# A minibinder for an archaeal helix-turn-helix protein

An isoleucine marks the spot where this binding site changes character, with greasy side chains to one side of it and arginines and a glutamate to the other. It belongs to the target, a helix-turn-helix domain-containing protein from Archaea. All structures and outcomes here come from computation, not from experiment.

Target sequence: MWLELLQSVIAGNFEETLKETIAKLGMNVKEFSEASGVPEGTLYKIISGKRTNFRISTLKQIIGTVRKLEGYTHKHVIGVVTSRGALDVIGKTFRLNDKEVRIKEYPATTIEEEIIQGIRAEREGVKGLICGPIAANTLEKVVNIPIVSLRFEEGPLTNAIKKLAKKI

Starting binder, 65 residues: MLTAAERLEALQERYKRLPSGDEEGKKAFLRAFKDVLYDLAESGEDEELLSEALREFIEFVRSFQ

The two are predicted to dock like this:
């Protein structure tokens, strides 16, 4: 998207390409003016062809804004195979460096359901999978995406042992 | 065009012919099986066949260790 816009400067169709690019971002000129720091009137003049000579600094603002906004639409999806609603207590979106990661829940209550949900997640294009260790033993051998299995940590395990000890 | 049941039968016959120690053949077999499982799951037409096929698939994966 941003590269095509930059190339349009040389091709001589920048004004039309810019109009199309703003629309593809789901924005109007006012919204893009606010995001880019380029005055709204300047953007209208560029798009209409009334301003044929604009500064390189203005071009950098436009291209930089498109590149930034385009980057936000490149989300990586991670699948989590778990019981329905188990992830309700955490956010579904994480920012990691220059990437935004979205979490998708794949509900399962049996090993068979965990396996088919893992296969479905791969087919739907998730970039990695989180599941329990039992399902991971099978899925690691049959799917081509990275898998991280959830294992007990000392703290939570110790608390569960204490709770159970009160009941026996 | 083969049904899911016919594809599963063909996979069972393919498994009988797999040489012991043929790791690439085992991987190709599992990929084909995975494709049938996915198609069956997305169709939603036969939940009992899907459940039986998944149990069999899991056993096949375990046997390849």
């Amino acid at each position: 998207m941003w590269l095509e816009l930059l190339q349009s400067v040389i091709a001589g169709n920048f004004e039309e390409t810019l109009k199309e690019t703003i629309a593809k971002l789901g924005m109007n000129v006012k919204e893009f003016s606010e995001a880019s720091g380029v005055p709204e009137g300047t953007l209208y003049k560029i798009i209409s062809g009334k301003r044929t000579n604009f500064r390189i600094s203005t071009l950098k603002q436009i291209i930089g804004t498109v590149r930034k906004l385009e980057g936000y639409t490149h989300k990586h999806v991670i699948g989590v195979v778990t019981s329905r609603g188990a992830l309700d207590v955490i956010g579904k979106t994480f920012r990691l460096n220059d990437k935004e990661v979205r979490i998708k829940e794949y509900p399962a209550t049996t090993i068979e359901e965990e396996i088919i949900q893992g296969i479905r997640a791969e087919r739907e294009g998730v970039k990695g999978l989180i599941c329990g260790p039992i399902a991971a033993n099978t899925l690691e051998k049959v799917v081509n995406i990275p898998i991280v299995s959830l294992r007990f940590e000392e703290g939570p395990l110790t608390n569960a042992i204490k709770k159970l000890a009160k009941k026996i | 065009m083969l049904t899911a049941a016919e594809r599963l039968e063909a996979l069972q016959e393919r498994y009988k012919r797999l040489p012991s120690g043929d790791e690439e053949g085992k991987k190709a077999f599992l990929r084909a099986f995975k494709d049938v499982l996915y198609d069956l799951a997305e169709s939603g037409e036969d939940e009992e066949l899907l459940s039986e096929a998944l149990r069999e698939f899991i056993e096949f994966v375990r046997s390849f260790q």

That isoleucine is the target's Ile119. It shares a helical surface with Ile111, Ile115 and Ile116, bordered by Glu112, Arg120, Glu122 and Arg123, while Thr138, Lys141 and Val142 extend the site onto another helix. The binder's helix 2 covers Ile119 and the charges beside it, and helix 3 covers much of the remainder. Each variant is made from the current lead, the best design so far, and compared with it.

## 1. Tyr38 to Lys

The binder's Tyr38, in helix 2, rests against the target's Ile119, Arg120 and Arg123. With lysine there, the binder is predicted to end up binding far worse. No reliable pose emerges. Lysine probably fails to replace the ring's broad packing surface, and it brings positive charge toward the arginines.

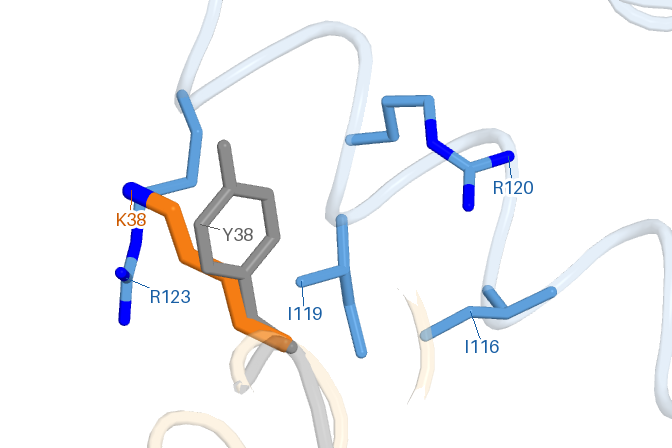
Tyr38 to Lys laid onto the earlier design's pose, with the old side chain gray, the new one orange, and target Ile116, Ile119, Arg120 and Arg123 blue. Dashes in these pictures mark polar contacts in a single prediction; the text goes by what most predictions agree on, which may be fewer bonds.

## 2. Tyr38 to Trp

The same tyrosine, lying against Ile119 and the arginines, now becomes a larger aromatic. Modeling suggests that this loosens binding greatly, and the binder cannot be placed with confidence. Aromaticity alone seems insufficient, so tyrosine's particular size or its hydroxyl may matter.

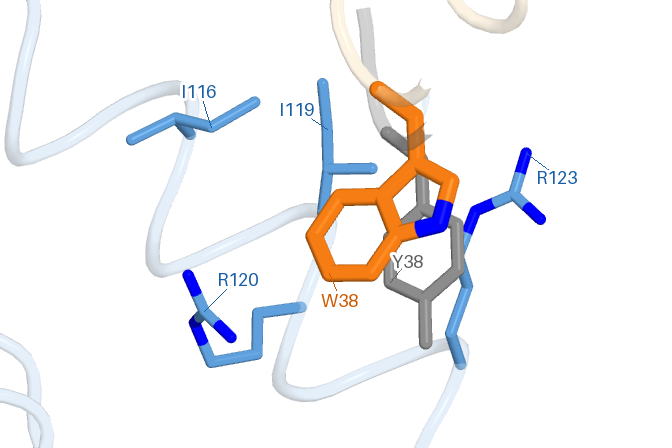
Tyr38 to Trp near target Ile116, Ile119, Arg120 and Arg123.

## 3. Leu37 to Phe

Leu37, in binder helix 2, only grazes the target's Ile116 and Ile119. After the mutation, the binder shows a large loss in predicted affinity. Its pose is uncertain. Light contact need not mean spare room, and a rigid ring may not fit where leucine does.

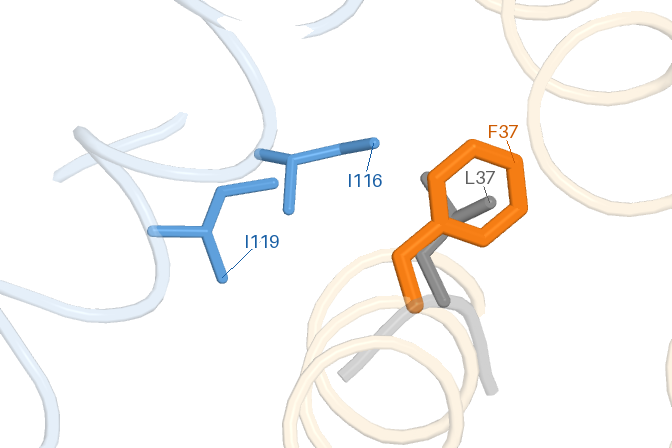
Leu37 to Phe beside target Ile116 and Ile119.

## 4. Phe57 to Tyr

Phe57, in binder helix 3, sits against the target's Ile115 and Val142. Following the mutation, the complex shows severely impaired binding in the model, with no dependable pose. The added hydroxyl probably lands among greasy side chains, where it would shed water without finding a hydrogen-bond partner. The starting design remains the current lead.

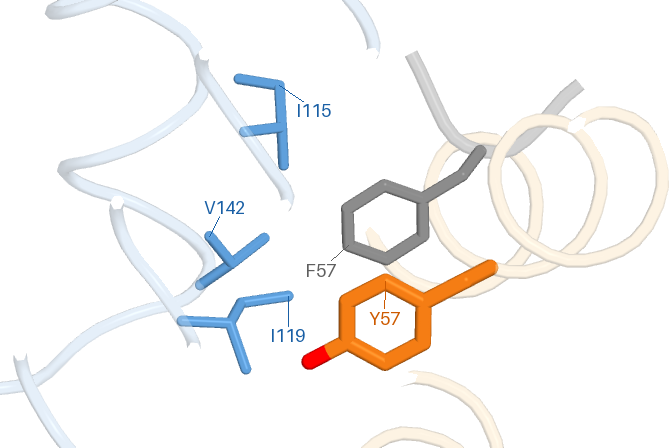
Phe57 to Tyr with target Ile115, Ile119 and Val142.

## 5. Ala32 to Asp

Ala32 lies in binder helix 2 and makes no lasting contact with the target. With aspartate, the binder is expected to bind better, and this variant becomes the current lead.

Asp32 also stays clear of the target, but the binder's Lys34 now packs against the target's Val142. The effect is presumably indirect, perhaps a small adjustment of the helix.

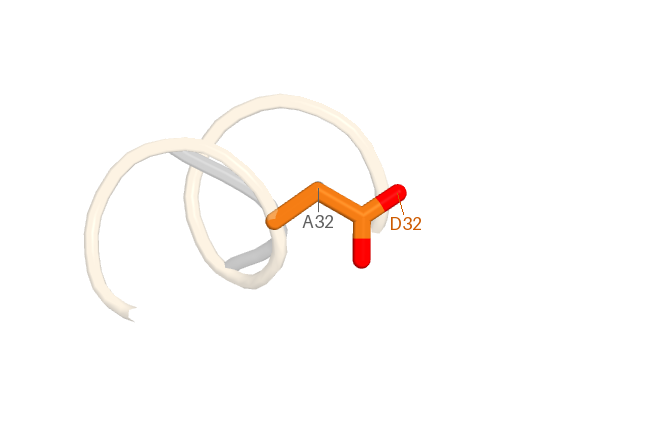
Ala32 to Asp, with no target residue close enough to draw.

## 6. Leu37 to Met

Leu37, at the fringe of the target's Ile116 and Ile119, becomes a flexible, unbranched residue. The modeled complex suggests that this loosens binding.

Met37 makes the same faint contacts. Elsewhere, binder Leu30 gains target Val142 and Phe57 gains Thr138, while Val61 loses Val142. Together with the phenylalanine result, this suggests that leucine's compact, branched shape helps seat the binder.

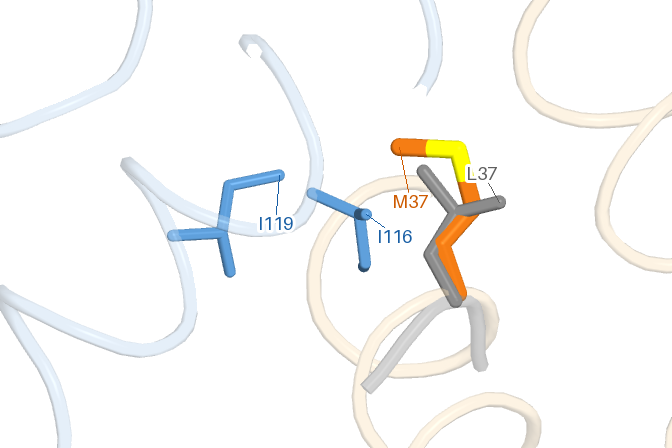
Leu37 to Met beside target Ile116 and Ile119.

## 7. Leu54 to Ala

Leu54, in binder helix 3, packs against the target's Glu112, Ile115 and Ile116. After this mutation, the binder shows a predicted gain in affinity, so the current lead now carries Asp32 and Ala54.

Alanine keeps Glu112 and Ile116 but no longer reaches Ile115. The binder's Leu37 settles onto Ile119 and Leu50 onto Ile116, while Ala41 trades its packing on Ile116 for a hydrogen bond from its backbone to Arg120. Leucine may have been propping the surfaces apart, so that removing bulk lets its neighbors fit better.

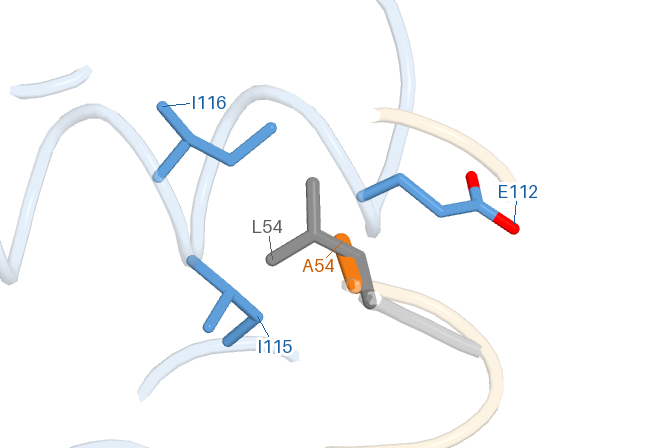
Leu54 to Ala facing target Glu112, Ile115 and Ile116.

## 8. Leu50 to Arg

Leu50, also in binder helix 3, now lies against the target's Ile116. Following its replacement, computed binding is essentially unchanged, and the current lead keeps leucine.

Arg50 still packs on Ile116, probably using the hydrocarbon part of its side chain. The binder's Glu47 also comes close to the target's Glu113, a pairing of like charges.

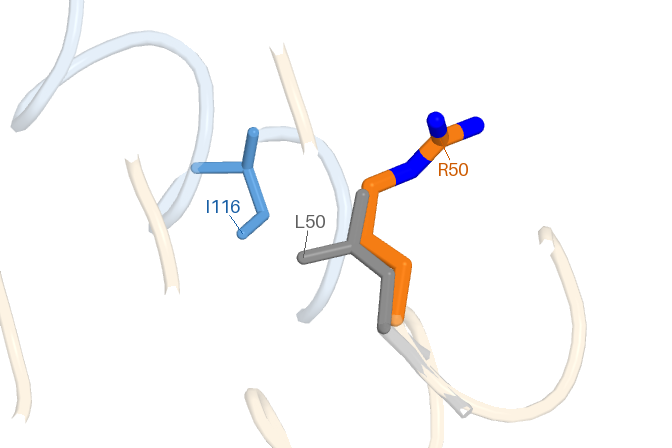
Leu50 to Arg against target Ile116.

## 9. Ser51 to Asp, Ala54 to Lys and Val61 to Ile

In binder helix 3, Ser51 brushes the target's Glu112, Ala54 meets Glu112 and Ile116, and Val61 contacts Thr138, Lys141 and Val142. With these mutations together, the binder ends up binding far worse in the prediction.

No trustworthy pose is found. Aspartate could repel Glu112, lysine restores bulk where trimming helped, and isoleucine could crowd its neighbors, but these effects cannot be separated.

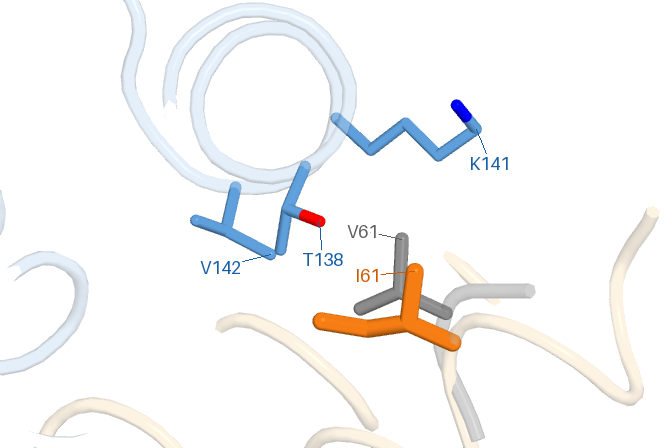
Val61 to Ile with target Thr138, Lys141 and Val142.

## 10. Tyr38 to Glu

In the current lead, Tyr38 lies against the target's Arg120 and Arg123. The modeled complex suggests that glutamate here loosens binding sharply.

Glu38 packs on Ile119 and Arg123, and forms a salt bridge and a backbone hydrogen bond with Arg123. However, it loses Arg120 and approaches the negative Glu122. The binder's Asp39 takes over from Asp35 in pairing with Arg123, Ile58 gains Glu112, and Val61 loses Val142. Since lysine and tryptophan also fare badly, tyrosine's fit seems to matter more than complementary charge.

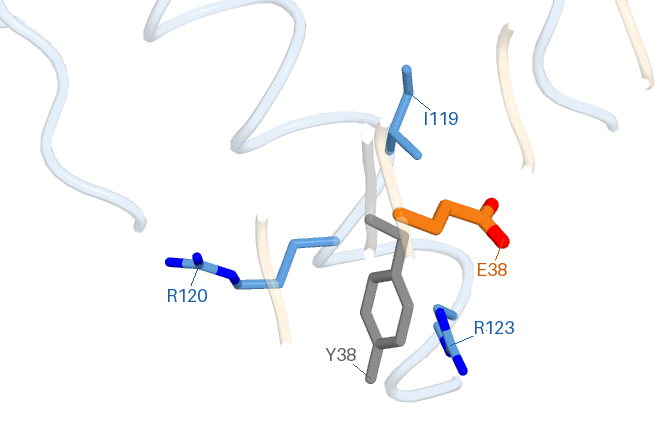
Tyr38 to Glu with target Ile119, Arg120 and Arg123.

## 11. Leu30 to Met

Leu30, in binder helix 2, just reaches the target's Val142. After the mutation, predicted affinity is on a par with the current lead, which stays as it is.

Met30 skims Lys141 and Val142, and binder Ile58 picks up Glu112. The longer chain apparently adds little real packing.

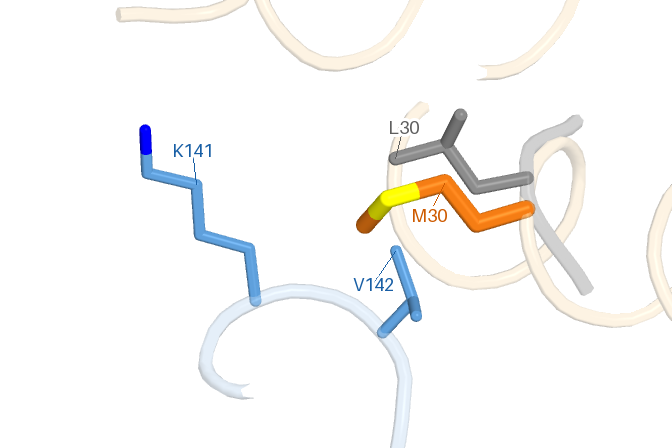
Leu30 to Met near target Lys141 and Val142.

## 12. Ile58 to Met

Ile58, in binder helix 3, covers the target's Ile111 and Ile115. Following the mutation, the complex shows much the same modeled binding, and isoleucine is retained.

Met58 keeps the same partners. This position seems to accept a different hydrophobic shape, unlike position 37.

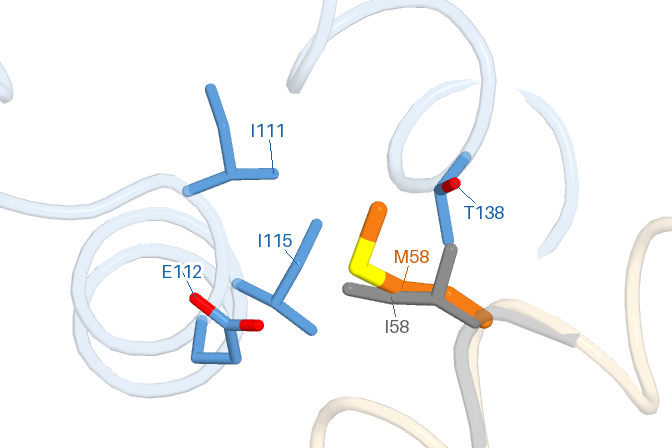
Ile58 to Met with target Ile111, Glu112, Ile115 and Thr138.

## 13. Lys34 to Leu, Ala41 to Val and Ser51 to Asp

The binder's Lys34 packs on the target's Ile119 and Val142, forms a salt bridge with Glu122 and hydrogen-bonds to the Val142 backbone. Ala41 bonds through its backbone to Arg120, and Ser51 grazes Glu112. This variant is predicted to bind far worse and has no reliable pose.

Leucine cannot make lysine's polar bonds, which is one plausible cause. Crowding by Val41 or repulsion between Asp51 and Glu112 could contribute as well.

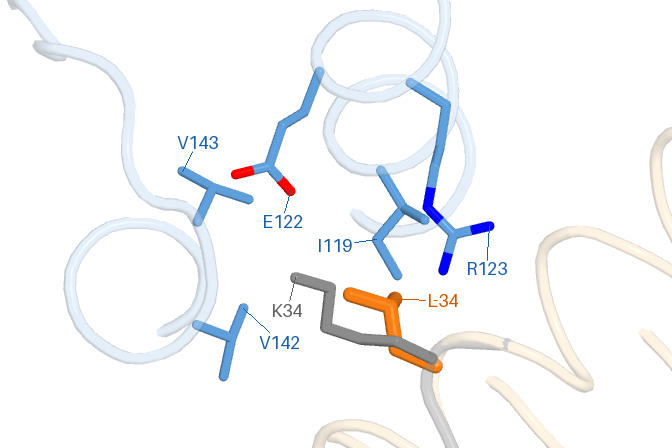
Lys34 to Leu laid onto the earlier design's pose, with target Ile119, Glu122, Arg123, Val142 and Val143.

## 14. Leu37 to Trp

Since the mutation at position 54, binder Leu37 has been packed against the target's Ile119. Modeling suggests that tryptophan weakens binding greatly, leaving the pose unresolved. The space appears suited to leucine: flexible methionine costs something, and either ring costs much more.

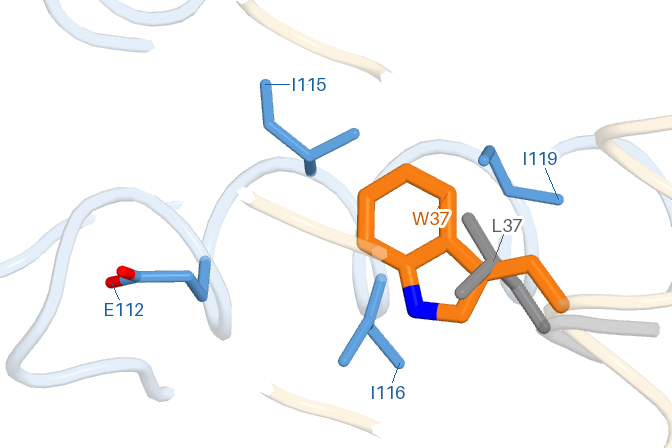
Leu37 to Trp with target Glu112, Ile115, Ile116 and Ile119.

## 15. Ser51 to Arg

The binder's Ser51 makes only glancing contact with the target's Glu112. After the mutation, expected affinity is about level with the current lead, so serine stays.

Arg51 packs on Glu112 but forms no salt bridge. Placing opposite charges near each other seems to earn little here, perhaps because both remain exposed to water.

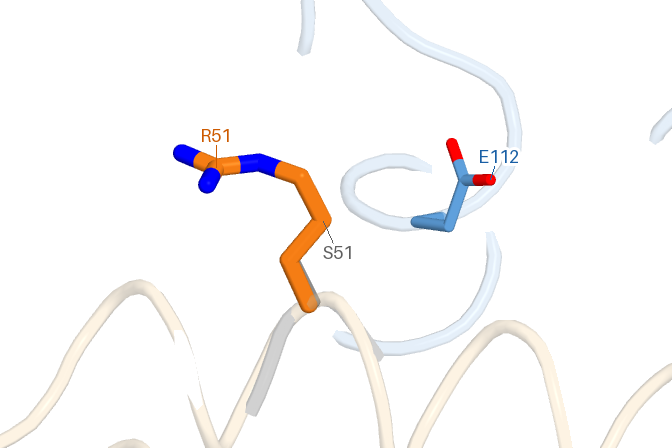
Ser51 to Arg beside target Glu112.

## 16. Asp35 to Tyr, Leu50 to Met and Ser51 to Gln

The binder's Asp35 forms a salt bridge with the target's Arg123, Leu50 rests on Ile116, and Ser51 brushes Glu112. Following these mutations, the complex shows badly impaired binding in the model.

Tyr35 makes only faint contact with Arg123. Met50 keeps Ile116, Gln51 skims Thr110, Glu112 and Glu113, and binder Ile58 gains Glu112. The lost salt bridge is the likeliest cause, since positions 50 and 51 each tolerate arginine, but no variant tests it alone.

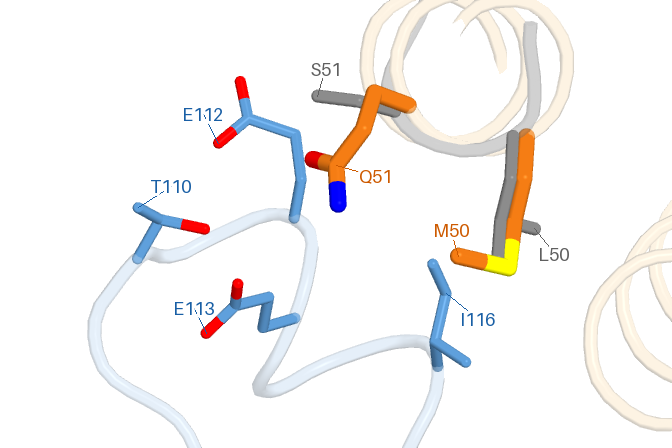
Ser51 to Gln and Leu50 to Met with target Thr110, Glu112, Glu113 and Ile116.

## 17. Met1 to Ser, Leu30 to Ile and Gln65 to Asn

The binder's Met1 has no steady target contact, Leu30 grazes the target's Val142, and the terminal Gln65 lies against Lys141. With these mutations, the binder is predicted to bind better, and all are carried forward.

Ile30 now packs properly on Val142, Asn65 keeps Lys141, and Ser1 stays away from the target, while binder Val61 loses Thr138. Isoleucine's branched shape may reach Val142 better than leucine or methionine, though the credit belongs to the group.

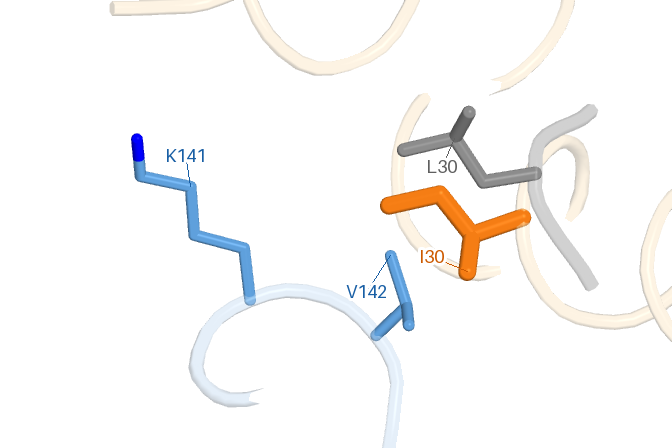
Leu30 to Ile near target Lys141 and Val142.

## The final design

Variant 17 is the best overall. It differs from the start at Ser1, Ile30, Asp32, Ala54 and Asn65, has a confidently modeled interface, and is predicted to bind far better.

Final sequence: SLTAAERLEALQERYKRLPSGDEEGKKAFIRDFKDVLYDLAESGEDEELLSEAAREFIEFVRSFN

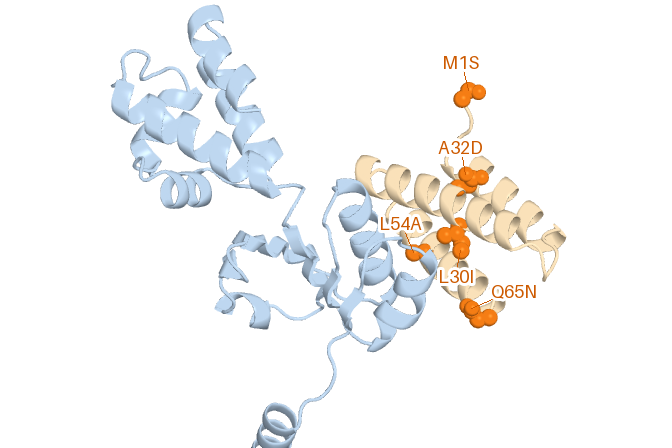
The final complex, with the target pale blue, the binder pale orange, and side chains that differ from the start as orange spheres.

## What this target wants

The predictions favor closely fitted hydrophobic side chains over the target's greasy surface: binder Leu37 on Ile119, Phe57 on Ile115 and Val142, and isoleucine or methionine at 58 on Ile111 and Ile115. Position 54 does best small, beside Glu112 and Ile116. Ile30 and Val61 complete the cover of Val142, although neither is tested in isolation.

Along the charged border, they favor Tyr38 against Arg120 and Arg123. The best design also pairs binder Lys34 with Glu122, Asp35 with Arg123 and Glu42 with Arg120. Support for Lys34 and Asp35 comes from combined mutations, and Glu42 is never varied. Positions 50 and 51 appear more forgiving, and Asp32 seems to help from outside the interface.

The predictions argue against rings or methionine at 37, a hydroxyl on the ring at 57, and lysine, glutamate or tryptophan at 38. More tentatively, they discourage aspartate at 51 beside the target's Glu112, and giving up the salt bridges of Lys34 and Asp35.